# Tuning a minibinder against RecX

The starting design was a 67-residue, four-helix minibinder aimed at the regulatory protein RecX from Candidatus Berkelbacteria. Every structure and outcome here reflects a prediction model's view of the interface, with nothing measured in a lab.

Target: MHDPGSTLKIALTFLKFRPRTVFELTEKLKSKNISQEEIDKTLEVLTRNKLLGDAEFAKMWVRDRNLFKPSGSFVLKLELRKLGVSDEDIETALENQDEEALARKALESKSRYRNAEFNKQAQFLQRRGFNPGIIFKILKKN

Starting binder: MIELSPEQRALIERVQAYYERFERDPGFARRLFRELRRGGSEARALLEDNDPDDRADARAFFALFDD

This is the structural model for those sequences.
């Protein structure tokens, strides 16, 4: 049986490196043989203090990806699923994505692709997970 | 409600300040990642511990935002 103060310290030490999802923190605490009852109490404290929350995590993830490495919703969804975020929170985080604008931003941000031929630009946008219809629309328009 | 010791509260507040910085300043994550890579004293002081896997994980996490 773990001391609640000890469990909270383990969790906070894990969180101080970067934001974590509920799944990530739960798996970390399980790896330390902490009971589910103690895990639940710790998650409640952290959530109350705004150090844990998958909806907020997904929102931050999407925002920062859009700013620094624009990618299509398909890729972002796969990434957030791997982090254990629920489909509900993922869909909410993606609900206002302007995938056409993001695809244009991705091309503009990379000098290698900005003025490349059609096939190279299309392959780049496909690797970034953009919808094929959007890719065609953007590249047909020139 | 679970009572927090002064030590626990101080650590929570430090982490909260970093997370609020994430919310307010989108470039903050990239600058923190850069400081961690250079071994900066402030990032090192915040991140000191005995778990090198957590440090490597944080480094990998922030690299996902580096185009």

The binder's first helix lay along target L12, K16, P19 and L51, and its second began against target L67 and F68. Its fourth covered target F17 and W61, with acidic side chains reaching target R18, R20 and K28. Each design below was built on the baseline, the best binder up to that point. Mutations always refer to the binder.

## Design 1

With P26R and A58G on the binder, predicted binding went down from the baseline. No reliable pose emerged. P26 had rested against target R63, L67 and F68, so arginine may have brought unwelcome positive charge near target R63. A58 also gave up the methyl group that touched target F17.

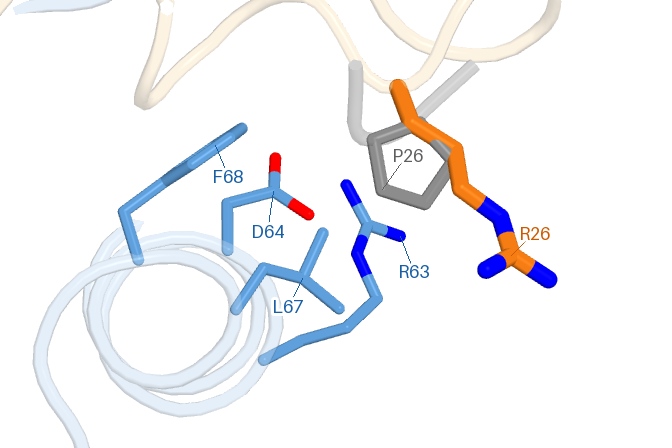
P26R near target R63, L67 and F68, with the old side chain gray, the new one orange and target residues blue. The close-ups each come from a single predicted structure, whose polar contacts are dashed; only those that persist from model to model count as bonds in the text.

## Design 2

M1H, I12S, Y19D and D54M gave a far looser predicted binder, which the model could not place with confidence. I12 and Y19 had both covered target L51, a greasy surface poorly suited to serine or aspartate. Methionine also could not replace D54's salt bridge to target K28.

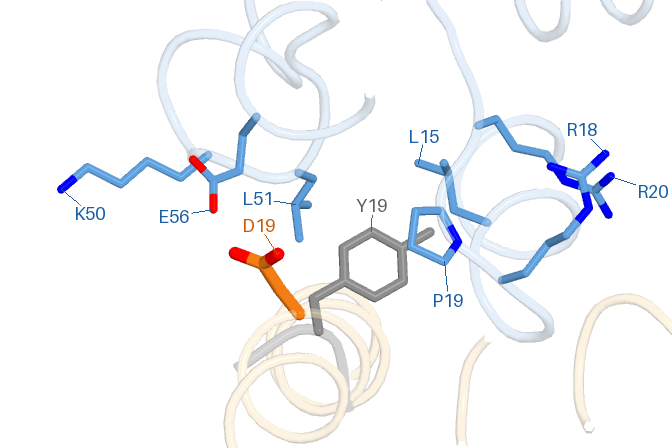
Y19D beside target L15, R18, P19 and L51.

## Design 3

L4T, L11F, V15P and Y19W appeared highly detrimental to predicted binding. The pose became uncertain. V15 had sat against target K16 and L51, and proline there could distort the first helix. Tryptophan also lacked the hydroxyl with which Y19 could hydrogen-bond to the target backbone.

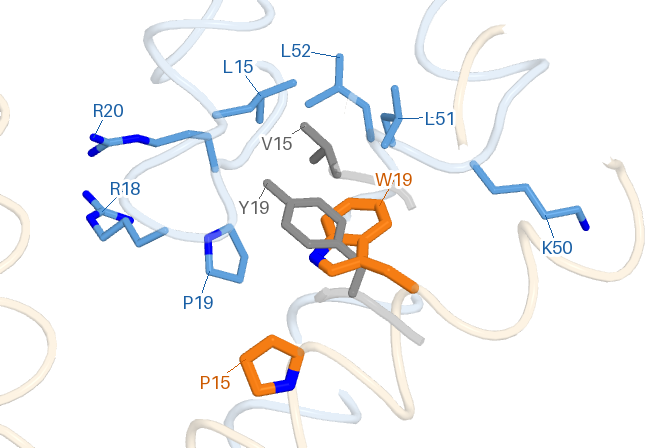
Y19W and V15P near target L15, P19 and L51.

## Design 4

Under I12L, E23V, R55K and D67T, the modelled interaction was essentially unaffected, and the baseline stayed. Leucine still covered target L12 and L51, while valine kept the backbone hydrogen bond to target R63. T67 traded salt bridges with target K110 and R128 for contact with target F68, suggesting those charge pairs were replaceable.

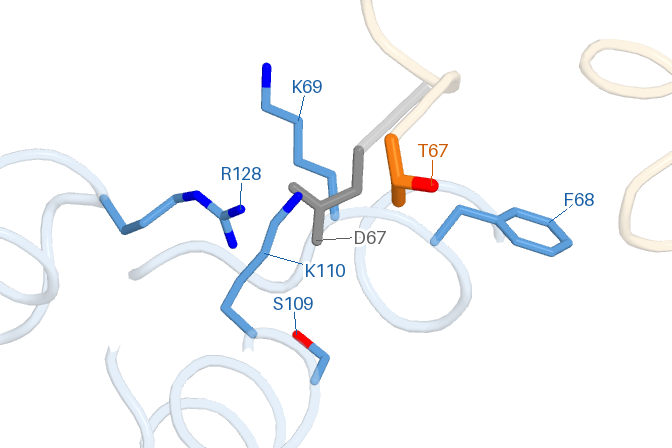
D67T with target F68, K69, K110 and R128.

## Design 5

Y19K, D54N, A58G and F61W raised predicted binding, and all were carried into a new baseline. K19 hydrogen-bonded to the backbone of target K50 while still lying on target L51. N54 exchanged the salt bridge to target K28 for a hydrogen bond to target R20, and the larger W61 reached target M60.

G58 only grazed target F17, and no single mutation could be credited. Still, glycine's presence here pointed to P26R as the likelier problem in design 1.

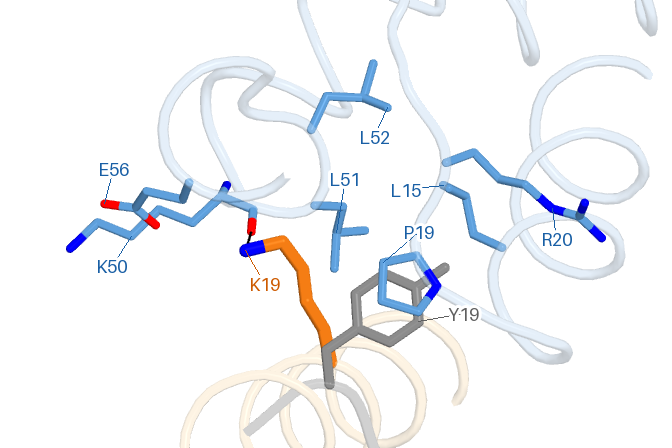
Y19K near target K50, L51 and L52.

## Design 6

The binder carrying K19L, R30E, D53N and D66E was predicted to be looser than the baseline. Leucine spread over target L15, R18, P19 and L51 but could not keep lysine's hydrogen bond, and N53 lost a salt bridge to target K28. Those polar links may have been worth more than the added packing.

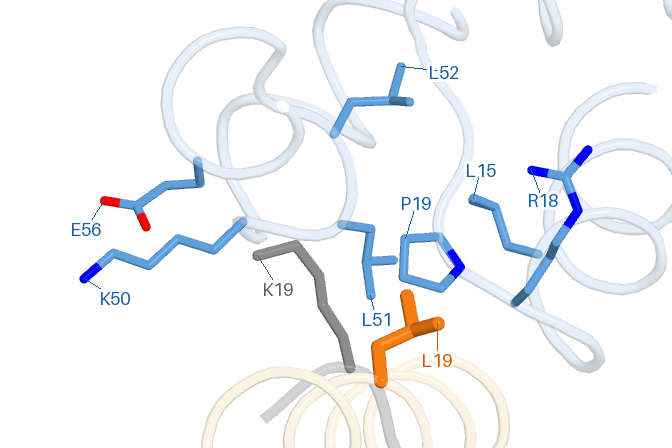
K19L among target L15, P19, K50 and L51.

## Design 7

F33D and D53E looked very damaging to predicted binding. No trustworthy pose remained. F33, in the second helix, had packed against target F17, so aspartate put a charge where aromatic rings had met. That seemed the likelier cause, since D53E kept the negative charge that had paired with target K28.

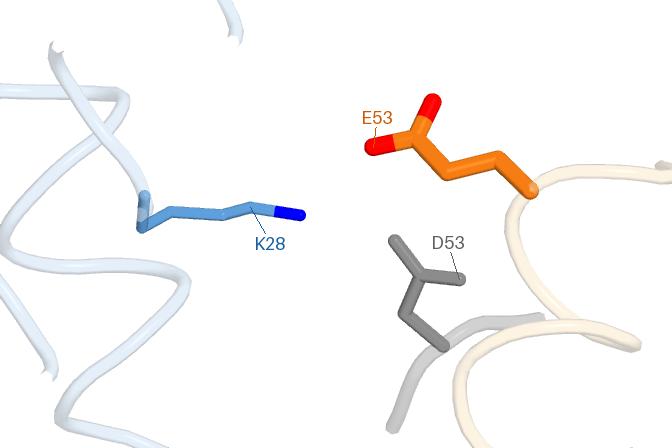
D53E near target K28, with the variant laid onto the earlier design's pose.

## Design 8

With N54Q and D57S, interaction was predicted to be strongly disfavoured. The model found no convincing placement. D57 had formed salt bridges with target R18 and R20, which neutral serine could not reproduce. The longer glutamine may also have disturbed N54's hydrogen bond to target R20.

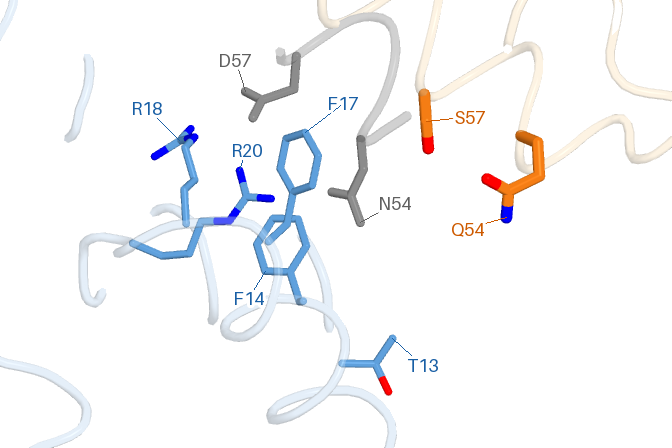
D57S and N54Q near target F17, R18 and R20, with the variant laid onto the earlier design's pose.

## Design 9

P26R and A60R sent predicted binding down. R26 sat close to the like charge of target R63 and lost proline's contact with target L67, while F22's backbone hydrogen bond to target R63 disappeared. Position 60 made no lasting contact either way, making repulsion at position 26 a plausible explanation.

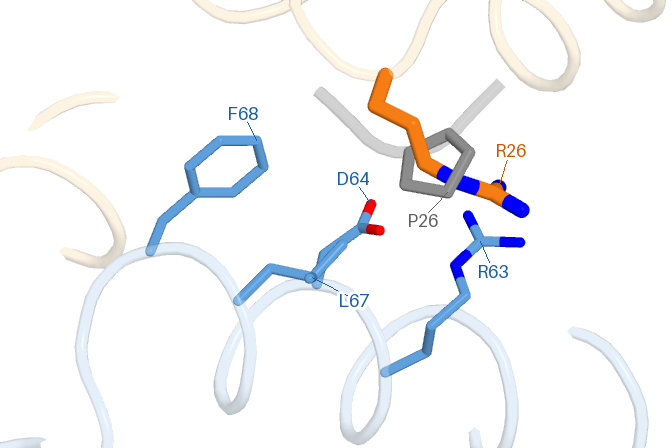
P26R beside target R63, D64, L67 and F68.

## Design 10

L11I and Y18F produced a tighter predicted binder, which became the baseline. In the first helix, I11 still touched target L12 and F18 still touched target K16. Removing tyrosine's hydroxyl may have suited the hydrocarbon stem of that lysine, but the contacts did not explain the gain.

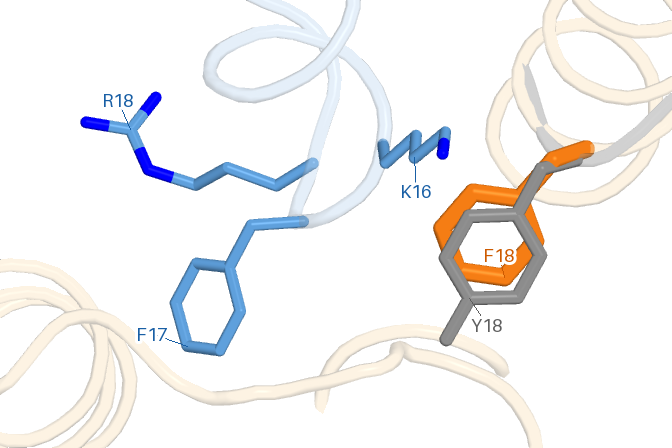
Y18F next to target K16, F17 and R18.

## Design 11

R55L and F65L appeared inconsequential for predicted binding and were not kept. Neither residue at position 55 held on to the target. The smaller L65 lost target W61 but stayed against target D64 and R65, while F18 picked up target F17, perhaps offsetting the loss.

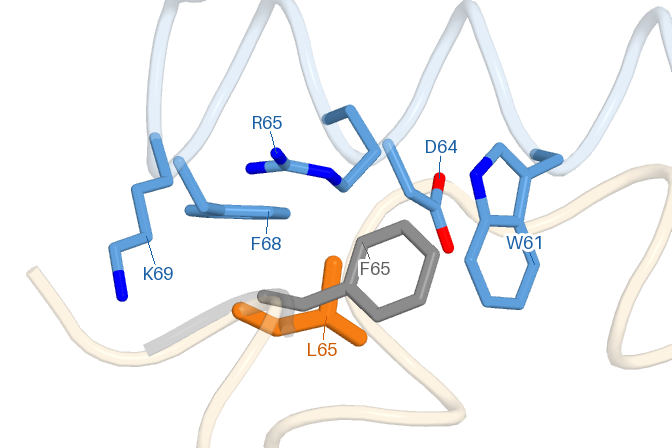
F65L near target W61, D64 and R65.

## Design 12

Under V15G and P26R, the computed interaction was heavily disfavoured. There was no dependable pose. Glycine removed the side chain that had nestled against target L15, K16 and L51, and may have loosened the first helix. Arginine again risked repulsion from target R63.

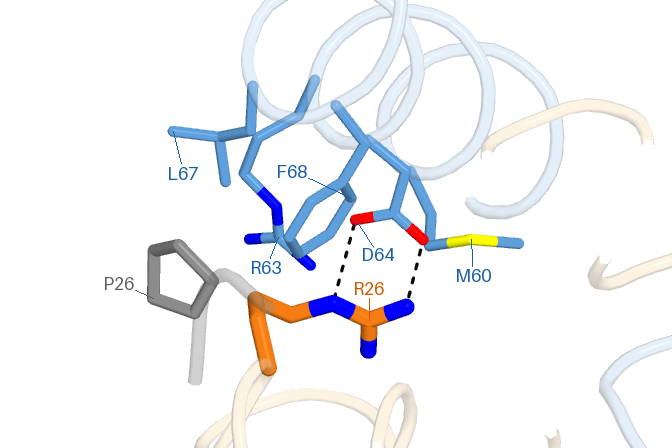
P26R with target M60, R63 and L67.

## Design 13

With F22E and N54M, predicted binding fell sharply. F22 had lain across target R18, P19 and M60; glutamate abandoned that patch and approached the like charge of target D64. Neighbouring first-helix contacts vanished too, suggesting the ring had helped seat the helix. M54 touched target F14 and F17 but lost the hydrogen bond to target R20.

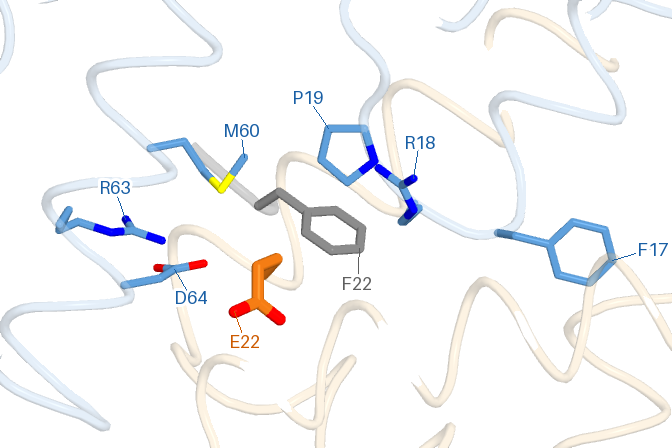
F22E near target R18, P19, M60 and D64.

## Design 14

F33M, L64F, D66E and D67L made a looser predicted binder. M33 no longer held target F17 or R18. L67 surrendered the salt bridges to target K110 and R128 without finding another partner, unlike the earlier threonine. F64 reached target E79 but lost a backbone hydrogen bond to target R65.

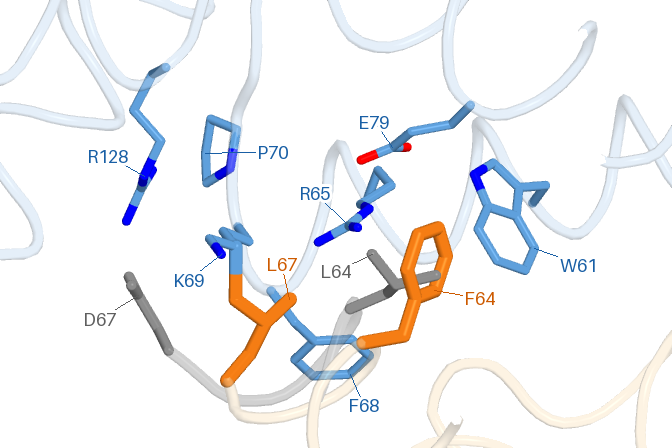
D67L and L64F near target W61, R65, E79 and R128.

## Design 15

M1A, Q16E and F22H appeared severely detrimental to predicted binding. The placement became unreliable. Q16 had hydrogen-bonded to the backbone of target N49, and glutamate lacks its amide donor. Histidine offered a smaller, more polar ring to target P19 and M60. M1 had only brushed the target, so it probably mattered less.

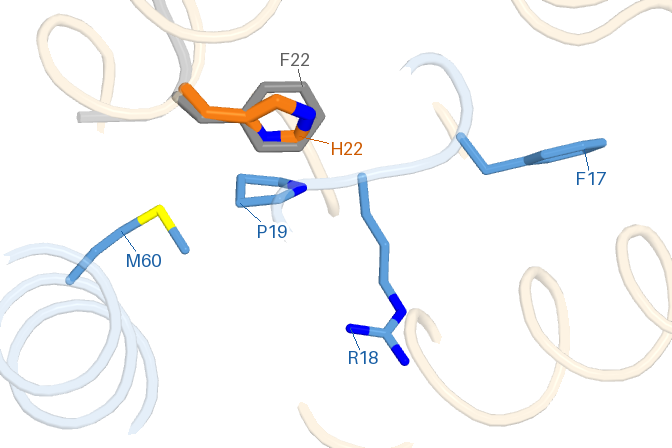
F22H beside target R18, P19 and M60.

## Design 16

With V15G, E23R and F65L, interaction was expected to be much less favourable. The model could not settle on a pose. F65L had been tolerated in design 11, so suspicion fell on the lost valine packing against target L15 and L51, or on the new positive charge near target R63.

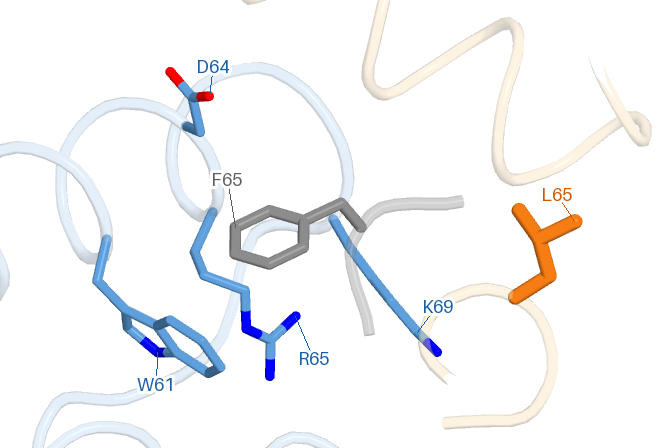
F65L near target W61, D64 and R65, with the variant laid onto the earlier design's pose.

## Design 17

G27Y, A63E and D67Y moved predicted binding up, and all three joined the baseline. Where glycine had hardly reached the target, Y27 packed against target L67 and F68. Y67 gave up aspartate's salt bridges and also settled on target F68, while E63 kept the backbone hydrogen bond to target K69. Fuller coverage of this hydrophobic patch plausibly drove the gain.

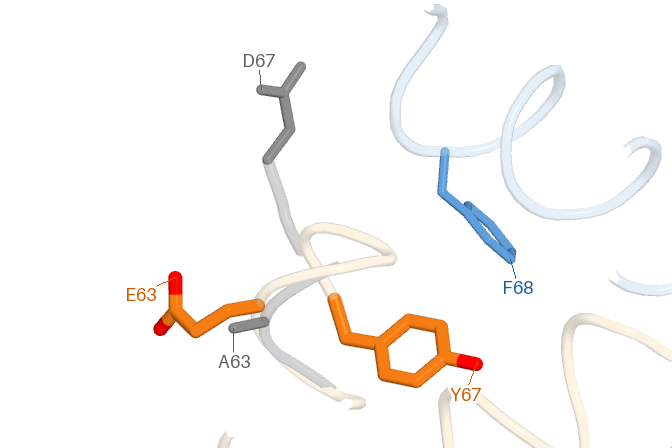
D67Y and A63E with target F68, showing the old binder laid onto the new pose.

## Design 18

I11Q, Q16K, L46T and Y67F yielded a much looser predicted binder. K16 stayed on target L51 but lost the hydrogen bond to target N49. F67 let go of target F68, as did P26, and both F33 and L36 slipped off target F17. Such scattered losses suggested that the whole binder had shifted.

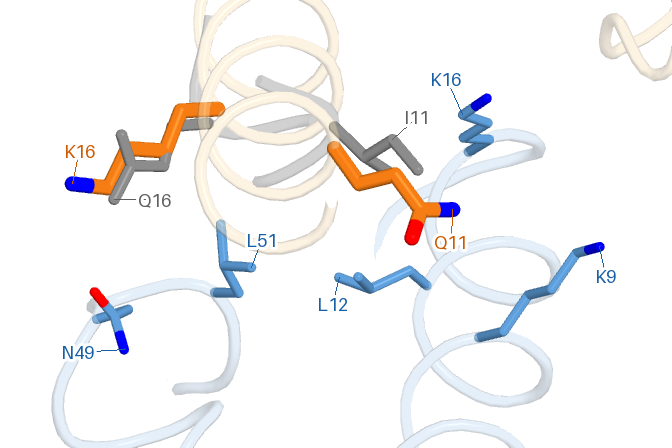
Q16K and I11Q near target L12, N49 and L51.

## Design 19

Q16D, G58A, L64Q and F65L looked highly detrimental to predicted binding. Aspartate also lost the hydrogen bond to target N49. Q64 barely reached target W61 and L65 left it, so thinning the hydrophobic cover on that tryptophan probably added to the damage. A58 regained target F17, which was not enough to compensate.

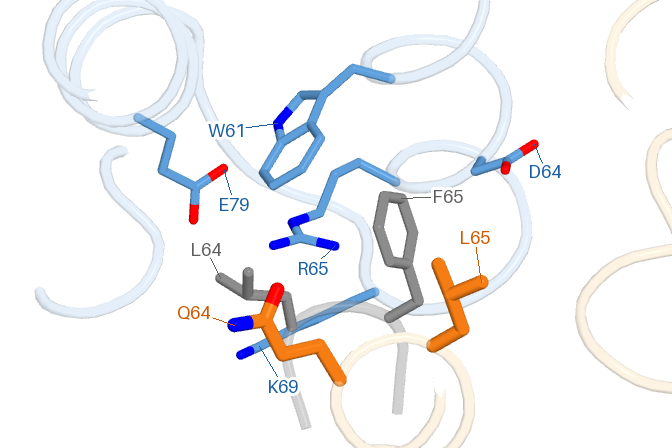
F65L and L64Q near target W61, D64 and R65.

## What this target wants

The best binder was design 17, predicted to bind far better than the start, with a confidently modelled interface. It carried L11I, Y18F, Y19K, G27Y, D54N, A58G, F61W, A63E and D67Y.

Final binder: MIELSPEQRAIIERVQAFKERFERDPYFARRLFRELRRGGSEARALLEDNDPDNRADGRAWFELFDY

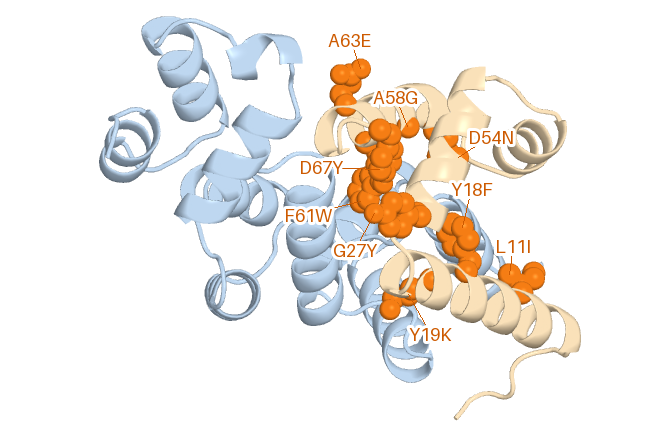
The final complex, with the target pale blue, the binder pale orange and side chains that differ from the start as orange spheres.

Mutations always came in groups, so each preference is an inference. The predictions favoured hydrophobic cover: binder I11, I12 and V15 along target L12, L15 and L51; F22 on target P19 and M60; and F18 and F33 around target F17. Binder W61, L64 and F65 enclosed target W61, while P26, Y27 and Y67 gathered around target L67 and F68.

They also favoured well-placed polar groups. Binder Q16 and K19 hydrogen-bonded to the target backbone, D57 paired with target R18 and R20, and asparagine fared better at position 54 than the longer replacements.

The predictions argued against arginine at binder position 26, glycine or proline at 15, charged replacements at 16, and losing the phenylalanines at 22 and 33. Salt bridges at position 67 appeared dispensable when its replacement reached target F68 instead.